# A nanobody against a Segatella baroniae lipoprotein

The target is a putative lipoprotein from Segatella baroniae. Its modelled binding site spans several helical stretches and the adjoining loops, mixing nonpolar side chains with polar groups.

Target sequence: MLFKQNIFLLSLFLLATSCGHSHGDGREKVLDGFADAYFNYDFQTAAQFCSPESSKWLRYEASQMTQADVDRLASKGFGAAHSIVDVENLSDSLAQYTLDVNDYYATAALDSVGRVVDHMLFKVSLRRRNNNWEVVLDSPLRPYKPYQNK

The binder is a 125-residue nanobody whose three variable loops are CDR1, CDR2 and CDR3.

Starting sequence: EVQLQASGGGFVQPGGSLRLSCAASGYDFEGYSLGWFRQAPGKEREFVSAILGYSPSLTYYADSVKGRFTISRDNSKNTVYLQMNSLRAEDTATYYCAPVPGVGFRPTAERYDYWGQGTQVTVSS

Predicted complex (target, then binder):
Amino acid sequence: MLFKQNIFLLSLFLLATSCGHSHGDGREKVLDGFADAYFNYDFQTAAQFCSPESSKWLRYEASQMTQADVDRLASKGFGAAHSIVDVENLSDSLAQYTLDVNDYYATAALDSVGRVVDHMLFKVSLRRRNNNWEVVLDSPLRPYKPYQNK
Amino acid sequence: EVQLQASGGGFVQPGGSLRLSCAASGYDFEGYSLGWFRQAPGKEREFVSAILGYSPSLTYYADSVKGRFTISRDNSKNTVYLQMNSLRAEDTATYYCAPVPGVGFRPTAERYDYWGQGTQVTVSS
């Protein structure tokens, strides 16, 4: 039986833009699983990659969606994809990735009208606890503007 | 971690109604987005309807069932329902419930390792 879970698996055509970052075997799988879910508004799956205290921010993001957002997402044709464009290893147990998210649907709450955008950058933090990596959210993810002093 | 069981299928005449149930067991039922899929003999499994987890209770329908089918959930019973009205012969299929991924694209049946038995709906005069 030939099944397609959703079109975003076809849009998950991941370019190997992370070549040259051959580190953390479980860390980037957690990041990828989170990003594939989160940026496609699958918050229940995204929660499985996060620290328990992060789930309130996933619920917050879900509460910001409208039926118009859902209808636009359903008609989009392709899911959002991501690539890693930077990583900072802040400690042995803390890392921050910068992701370029393509074909990202920005909800009306974020973009005033709700629309698909070609690129949007996000920083995503991961923490290691008990030899397992997890995403940590201390706020809703917001677009990262690469021009920053410091 | 969520286990899903579809039921409520049956034999019905065209124009009739049925209500399907999808009972879930698991500790975070309210957070799951759940959907209905169907497969007729000789055809690929296709998406029917979904209801999103976490409030608000947002819904989505395949064009072929809009206006005739209504998805709903009762979190106190850990159950999702599909009310099917104005049934047609082409609605004959085995109906399955499953967790759905997000709605960032058109929901389709994809790579579920286990669908369970499903519940048979047969619409015939």
């Amino acid at each position: 039986m030939l099944f397609k879970q959703n079109i975003f698996l076809l849009s998950l055509f991941l370019l190997a833009t992370s070549c040259g970052h051959s580190h953390g075997d479980g860390r980037e799988k957690v990041l990828d699983g989170f990003a594939d879910a989160y940026f496609n508004y699958d918050f229940q799956t995204a929660a499985q990659f996060c620290s328990p205290e992060s789930s309130k921010w996933l619920r917050y993001e879900a509460s910001q969606m409208t039926q118009a957002d859902v209808d636009r997402l359903a008609s989009k044709g392709f899911g959002a994809a991501h690539s890693i464009v930077d990583v900072e290893n802040l400690s042995d147990s803390l890392a921050q990735y910068t992701l370029d998210v393509n074909d990202y649907y920005a909800t009306a709450a974020l973009d005033s009208v709700g629309r698909v955008v070609d690129h949007m950058l996000f920083k995503v933090s991961l923490r290691r606890r008990n030899n397992n990596w997890e995403v940590v959210l201390d706020s809703p993810l917001r677009p990262y503007k690469p021009y920053q002093n410091k | 971690e969520v286990q899903l069981q579809a039921s409520g299928g049956g034999f019905v005449q065209p124009g009739g109604s049925l209500r399907l149930s999808c009972a879930a067991s698991g500790y975070d039922f309210e957070g799951y987005s759940l959907g209905w899929f169907r497969q007729a003999p000789g055809k690929e499994r296709e998406f029917v309807s979904a209801i999103l987890g976490y409030s608000p209770s947002l819904t989505y329908y395949a064009d072929s069932v809009k206006g005739r089918f209504t998805i709903s959930r009762d979190n106190s019973k850990n159950t999702v329902y599909l009310q099917m009205n104005s049934l047609r012969a082409e609605d004959t299929a085995t109906y399955y419930c499953a967790p759905v991924p997000g709605v960032g694209f058109r929901p389709t049946a994809e790579r579920y390792d286990y669908w369970g038995q499903g519940t048979q709906v047969t619409v015939s005069s």

Residues are numbered sequentially along each chain, not by an antibody scheme. All structures and all effects of edits are computed, not measured. Each step applies its edits to the running best, which at first is the starting design.

## CDR2 and the target's helices

Step 1. Where does P56Y/L58I belong: stronger binder, weaker binder or no change?

Prediction: Weaker binder, so the starting design stays. Binder Leu58 lies against target Met65, Thr66, Gln67 and Val70, while binder Pro56 has no consistent partner. The variant cannot be placed reliably on the target. Isoleucine branches closer to the backbone and may fit this surface poorly, or losing proline may loosen CDR2.

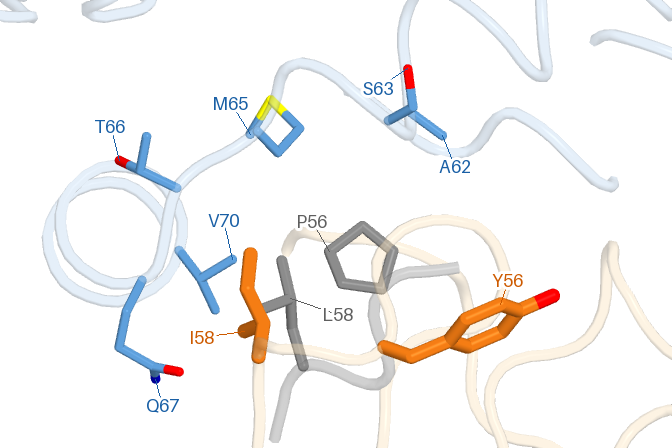
L58I and P56Y, with old side chains gray and new ones orange, beside target residues in blue, including Met65, Thr66, Gln67 and Val70. Here and below, any dashes link polar atoms that lie close in one sampled model; a bond that most other predictions lack is treated as absent in the text.

Step 2. Does L52V/S55L weaken or strengthen the binder's modelled grip?

Prediction: It weakens it, and neither edit is kept. Binder Leu52 rests on target Val70, and binder Ser55 grazes target Ala62 and Ser63. No dependable arrangement emerges for the variant. The shorter valine may fall short of Val70, and leucine may be out of place where a small polar group sat.

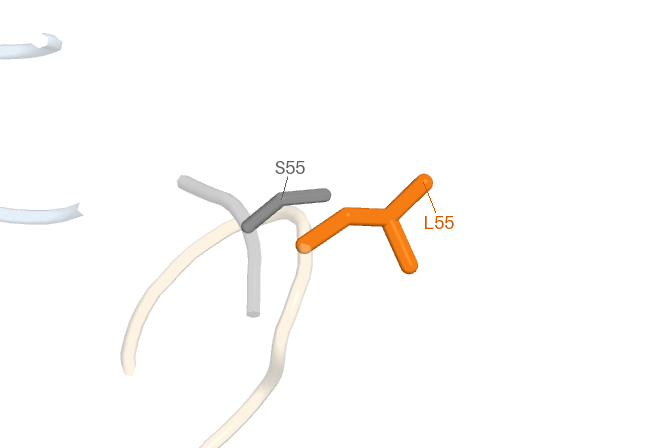
S55L, with the variant laid onto the earlier pose and no target residue near enough to draw.

Step 3. What does S55V/L58R/R111G mean for target engagement?

Prediction: Probably weaker engagement, so the edits are dropped. Binder Arg111 has no regular contact to lose, but the CDR2 edits remove the hydroxyl of Ser55 and put a charge where leucine covered target Met65 and Val70. Burying a charge is usually costly, although the variant's placement is too uncertain to confirm that cause.

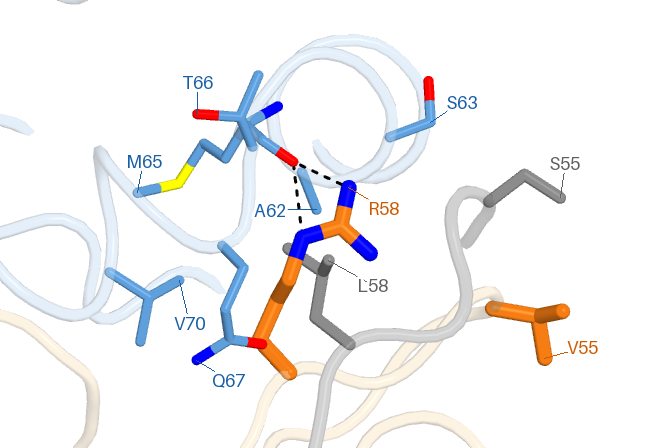
L58R and S55V near target Ala62, Ser63, Met65 and Val70.

Step 4. Suppose T59H/F105S is introduced. What happens to binding?

Prediction: Binding is expected to decrease, and the running best stands. Binder Thr59 hydrogen-bonds through its backbone to target Gln67, and binder Phe105 in CDR3 lies on target Gly79. The variant has no clear binding mode. Histidine could in principle keep a backbone bond, which casts suspicion on the lost ring, but the two edits are not separated.

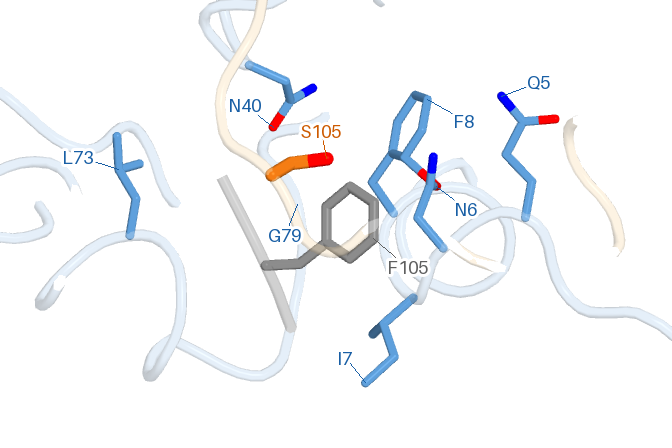
F105S laid onto the earlier pose, near target Asn40, Leu73 and Gly79.

Step 5. Does the L52I/Y54N variant lose affinity for the target?

Prediction: Yes, computed affinity is lost, and the variant is set aside. Binder Tyr54 sits against target Phe43, Arg59 and Ala62, a surface that a small, polar asparagine would probably cover poorly. Isoleucine at 52 could also disturb the contact with target Val70. With no trustworthy structure for the variant, both explanations stay open.

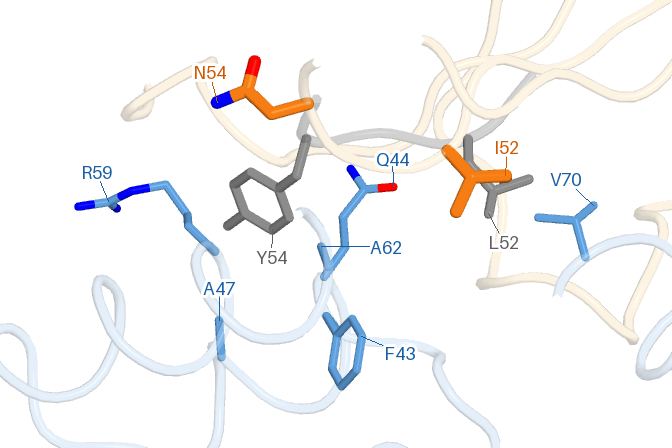
Y54N and L52I among target Phe43, Arg59, Ala62 and Val70.

## CDR3 and the surface around target Phe43

Step 6. Is G104S/E110R a stronger binder, a weaker binder or no different?

Prediction: Essentially no change, so the starting design remains. Binder Gly104 only brushes target Asn40, Leu73, Phe78 and Gly79, and binder Glu110 skims target Gln5. Neither replacement finds a lasting partner. The binder shifts, its Phe105 trading target Gly79 for Ala74, so little appears to be gained or lost.

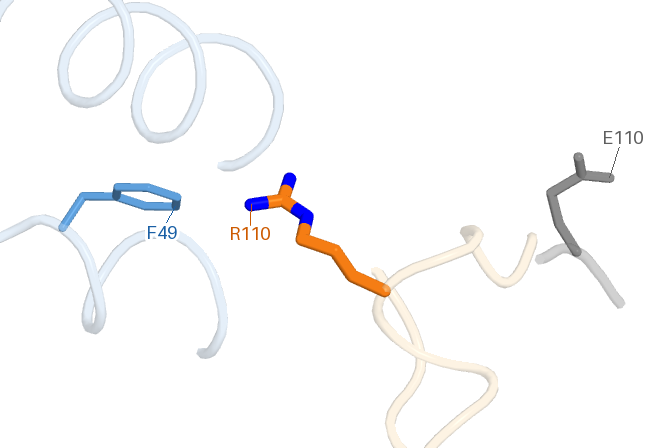
E110R near target Phe49, with the old binder laid onto the new pose.

Step 7. Would Y54W/E110F weaken or strengthen the grip on the target?

Prediction: It strengthens the modelled grip, and this variant becomes the running best. In a shifted pose, binder Trp54 keeps tyrosine's contacts with target Phe43, Arg59 and Ala62 and also reaches the target's Leu58. The larger ring system plausibly buries more nonpolar surface. Binder Phe110 has no stable contact, though a contribution from it cannot be excluded.

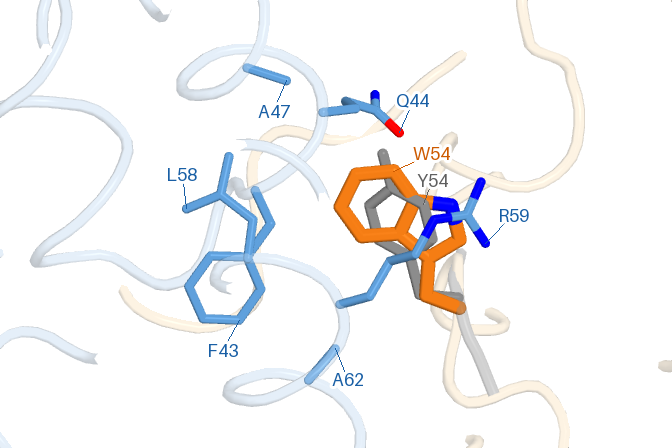
Y54W beside target Phe43, Leu58, Arg59 and Ala62.

Step 8. What consequence does Y32L/G53E have for target engagement?

Prediction: Much weaker engagement is expected, and both edits are discarded. Binder Tyr32 in CDR1 leans on target Gln44 and bonds to it through the backbone. Binder Gly53, next to Trp54, lightly touches target Ala62. The variant finds no convincing position. Glutamate may crowd a tight spot, and leucine lacks tyrosine's flat face.

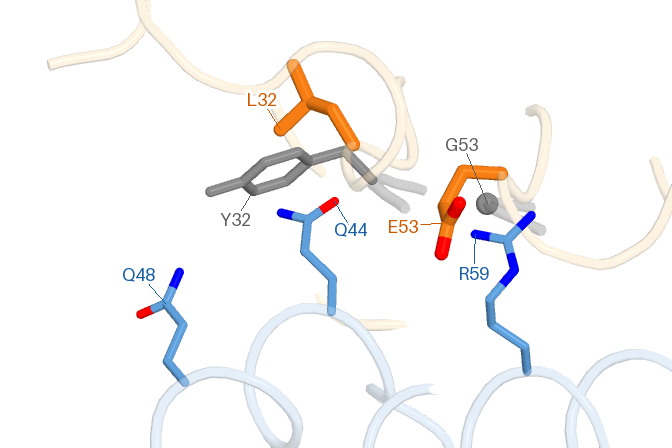
Y32L and G53E with target Gln44, Gln48 and Arg59.

Step 9. If S55N/G104F goes in, what happens to binding?

Prediction: Computed binding increases, and both edits are carried forward. In the running best, binder Ser55 hydrogen-bonds to the backbone of target Ala62; Asn55 reaches that of Met65 too. Binder Gly104 has a backbone bond to target Asn40, which Phe104 replaces with packing against Asn40, Phe78 and Gly79.

Elsewhere, binder Arg106 gains a bond to the backbone of target Gly77, while binder Tyr32 and Ser33 lose their backbone bonds to target Gln44. The gains seem to outweigh the losses, but neither edit can claim the credit alone.

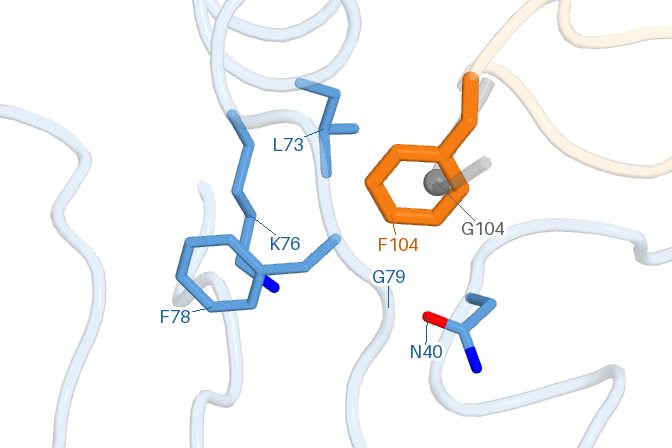
G104F near target Asn40, Phe78 and Gly79, with the old binder laid onto the new pose.

Step 10. Does L58M/F105W cost the binder affinity?

Prediction: Yes, predicted affinity falls sharply, so the step 9 design stays. Binder Leu58 covers target Met65 through Gln67 as well as Val70, and binder Phe105 now meets target Val70 and Ala74. The variant cannot be positioned with confidence. Both replacements are hydrophobic, which suggests that shape matters at one or both positions around Val70.

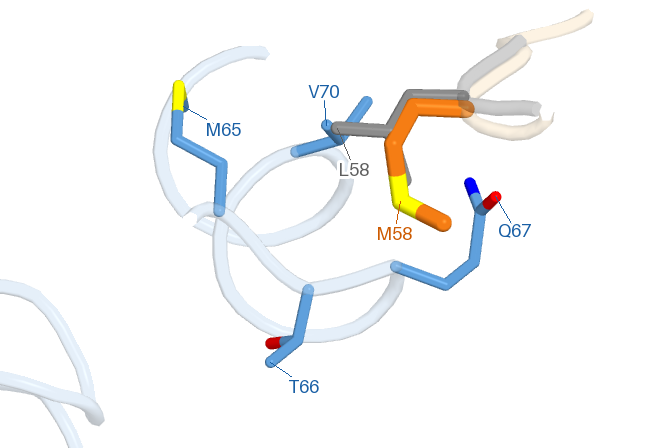
L58M beside target Met65, Thr66, Gln67 and Val70.

## Around target Gln44 and Ala62

Step 11. Which bin fits G31Q/P101L: stronger binder, weaker binder or no change?

Prediction: Weaker binder, and the edits are left behind. Two faint contacts become firmer: binder Gln31 makes a backbone hydrogen bond to target Gln44, and binder Leu101 presses on target Asp42. However, the pose moves and binder Leu52 leaves target Val70. Local gains may come at the price of packing elsewhere.

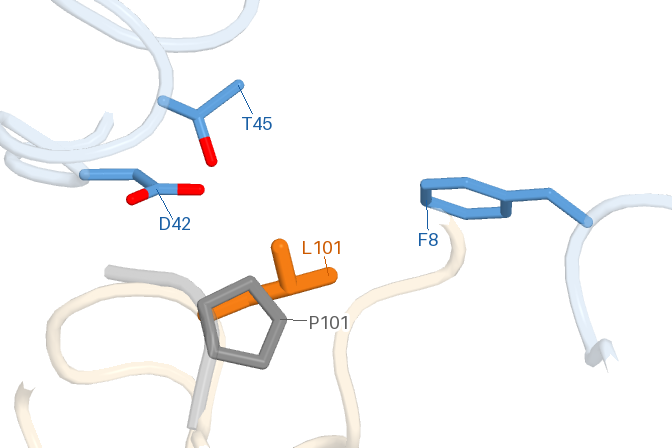
P101L near target Phe8, Asp42 and Thr45, with the old binder laid onto the new pose.

Step 12. Does W54Y/R106K/F110E loosen or tighten the grip?

Prediction: It loosens the modelled grip, so the running best holds. Binder Tyr54 retains target Phe43, Leu58 and Arg59 but misses Gln44, which Trp54 now touches. Binder Lys106 merely grazes target Ala74, without arginine's bond to the Gly77 backbone, and position 110 has no regular partner either way. Target Val70 exchanges binder Leu52 for Val103. Since two of these edits undo step 7, the result fits a preference for tryptophan, though the lost bond may also matter.

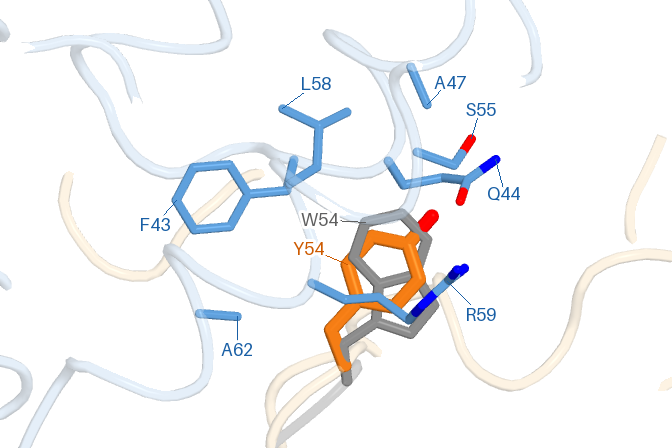
W54Y among target Phe43, Gln44, Leu58 and Arg59.

Step 13. How should Y27S/G53A/N55R affect target engagement?

Prediction: Probably weaker engagement, and nothing is kept. Binder Arg55 preserves asparagine's bonds to the target backbone at Ala62 and Met65, adds one at Ser63, and lies along Ala62 and Ser63. Binder Ala53 loses glycine's light touch on Ala62, and position 27 stays without a steady partner. As the pose shifts, binder Val103 gains target Val70 while binder Phe104 loses target Gly79. These contacts do not readily explain the decline.

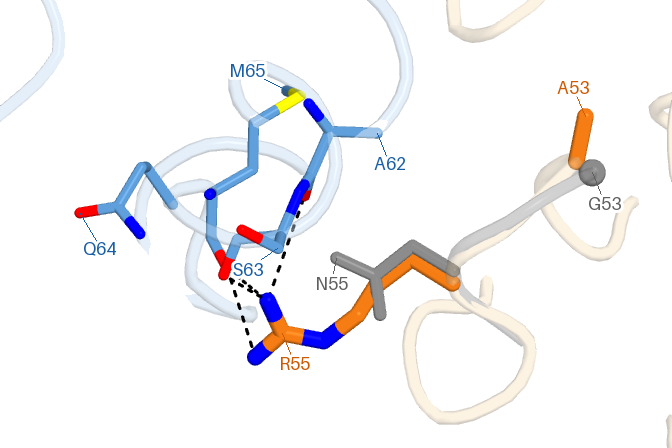
N55R and G53A beside target Ala62 through Met65, with the old binder laid onto the new pose.

Step 14. With Y27L/D28H/W54A introduced, what becomes of binding?

Prediction: Computed binding drops steeply, and the step 9 design remains. Alanine cannot fill the space binder Trp54 occupies against target Phe43, Gln44, Leu58 and Arg59. That is a likely cause, but binder Asp28, which hydrogen-bonds to Gln44, is replaced too, as is Tyr27, which has no firm contact. The variant yields no reliable complex.

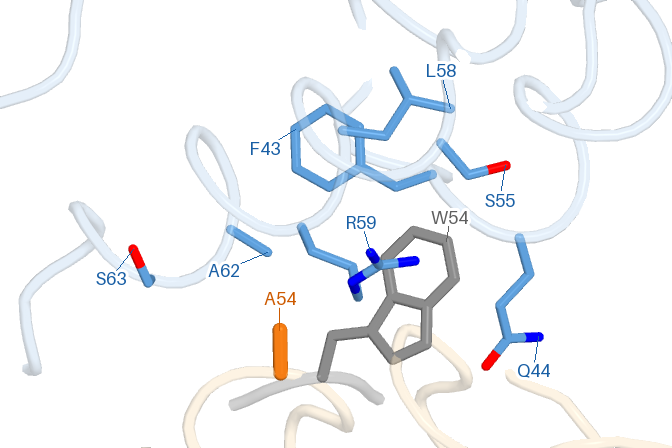
W54A with target Phe43, Gln44, Leu58 and Arg59.

## CDR1, CDR3 and the rim of the site

Step 15. Does the S33T/L34I/R111K variant lose affinity?

Prediction: No, it gains predicted affinity and becomes the running best. Binder positions 33 and 34 have no persistent target contact before or after, and Lys111 adds only a glancing touch on target Leu9. The contacts do not explain the gain. The two beta-branched residues might help shape CDR1, but that is conjecture.

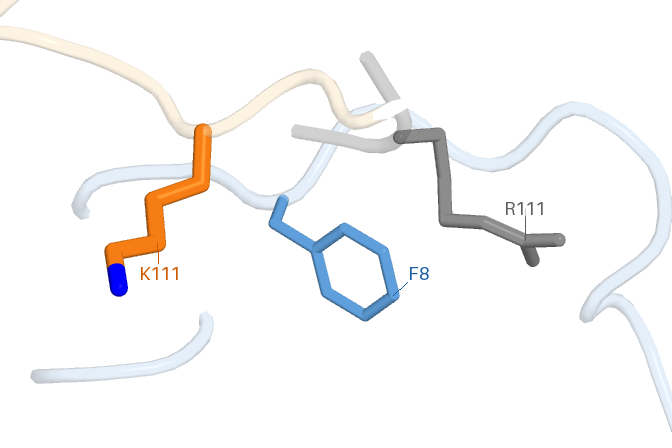
R111K near target Phe8, with the old binder laid onto the new pose.

Step 16. How does Y32K/P101A/F104Y sort: stronger binder, weaker binder or no change?

Prediction: A far weaker binder, so the step 15 design stays. Binder Lys32 still meets target Gln44, and Ala101, like proline, just brushes target Asp42. Binder Tyr104 keeps target Asn40 and hydrogen-bonds to it, but loses Phe78 and Gly79.

The pose shifts, giving binder Gly31 and Thr33 backbone bonds to Gln44, while binder Leu52, Tyr60 and Phe105 lose target Met65, Asp71 and Ala74, respectively. The new hydrogen bonds apparently fail to repay the lost packing, whichever edit drives the shift.

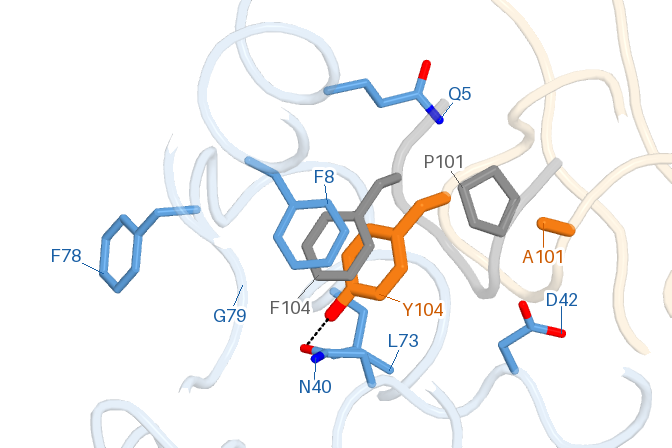
F104Y and P101A near target Asn40, Asp42, Phe78 and Gly79.

Step 17. Does V100I/V103T/P107K weaken or strengthen the grip?

Prediction: It strengthens the modelled grip, and all three edits are kept. Binder Thr103, similar in shape to valine, still rests on target Leu73, and position 100 remains without a steady contact. Binder Lys107 comes within light reach of target Gly77, Phe78 and Gly79, whereas proline had no consistent partner. The pose adjusts and binder Phe105 picks up target Val70, so the edits together may seat CDR3 better.

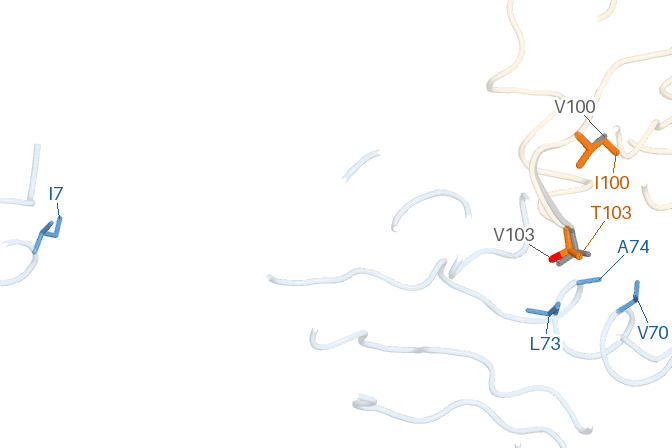
V103T and V100I with target Ile7, Val70, Leu73 and Ala74.

## The whole interface

The step 17 design is the overall best, predicted to bind far better than the start and with a confidently modelled interface. It carries S33T/L34I/Y54W/S55N/V100I/V103T/G104F/P107K/E110F/R111K.

Final sequence: EVQLQASGGGFVQPGGSLRLSCAASGYDFEGYTIGWFRQAPGKEREFVSAILGWNPSLTYYADSVKGRFTISRDNSKNTVYLQMNSLRAEDTATYYCAPIPGTFFRKTAFKYDYWGQGTQVTVSS

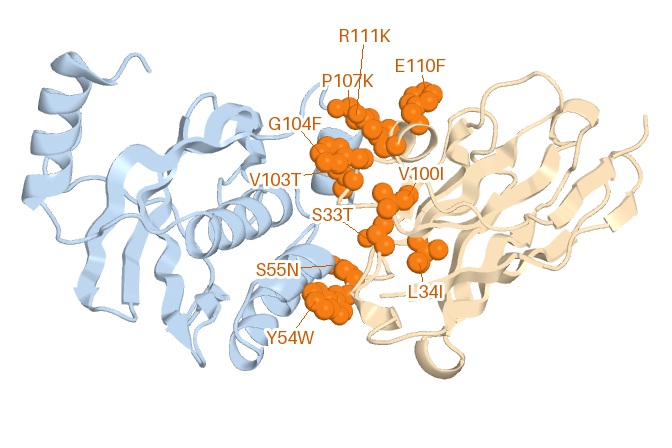
The final complex, with the target pale blue, the binder pale orange and the side chains that differ from the start as orange spheres.

The predictions favor well-fitted nonpolar packing supported by a few hydrogen bonds, although every preference is inferred from edits made in groups. In CDR2, they favor a large aromatic, Trp54, against target Phe43, Gln44, Leu58, Arg59 and Ala62, with a compact polar Asn55 bonding to the target backbone. Binder Leu52 and Leu58 cover target Met65 and Val70, and framework Tyr60 meets target Val70 and Ala74.

In CDR3, they favor Phe104 on target Asn40 and Gly79, Phe105 on target Val70 and Ala74, a small branched residue at 103 on target Leu73, and Pro101 beside target Asp42. Binder Asp28 and Tyr32 hold target Gln44, and the backbone of binder Thr59 bonds to target Gln67.

The predictions argue against shrinking binder residue 54, enlarging Gly53, or replacing Leu52, Leu58, Pro101, Phe104 or Phe105, even with similar side chains. They also discourage adding hydrogen bonds at the expense of existing packing.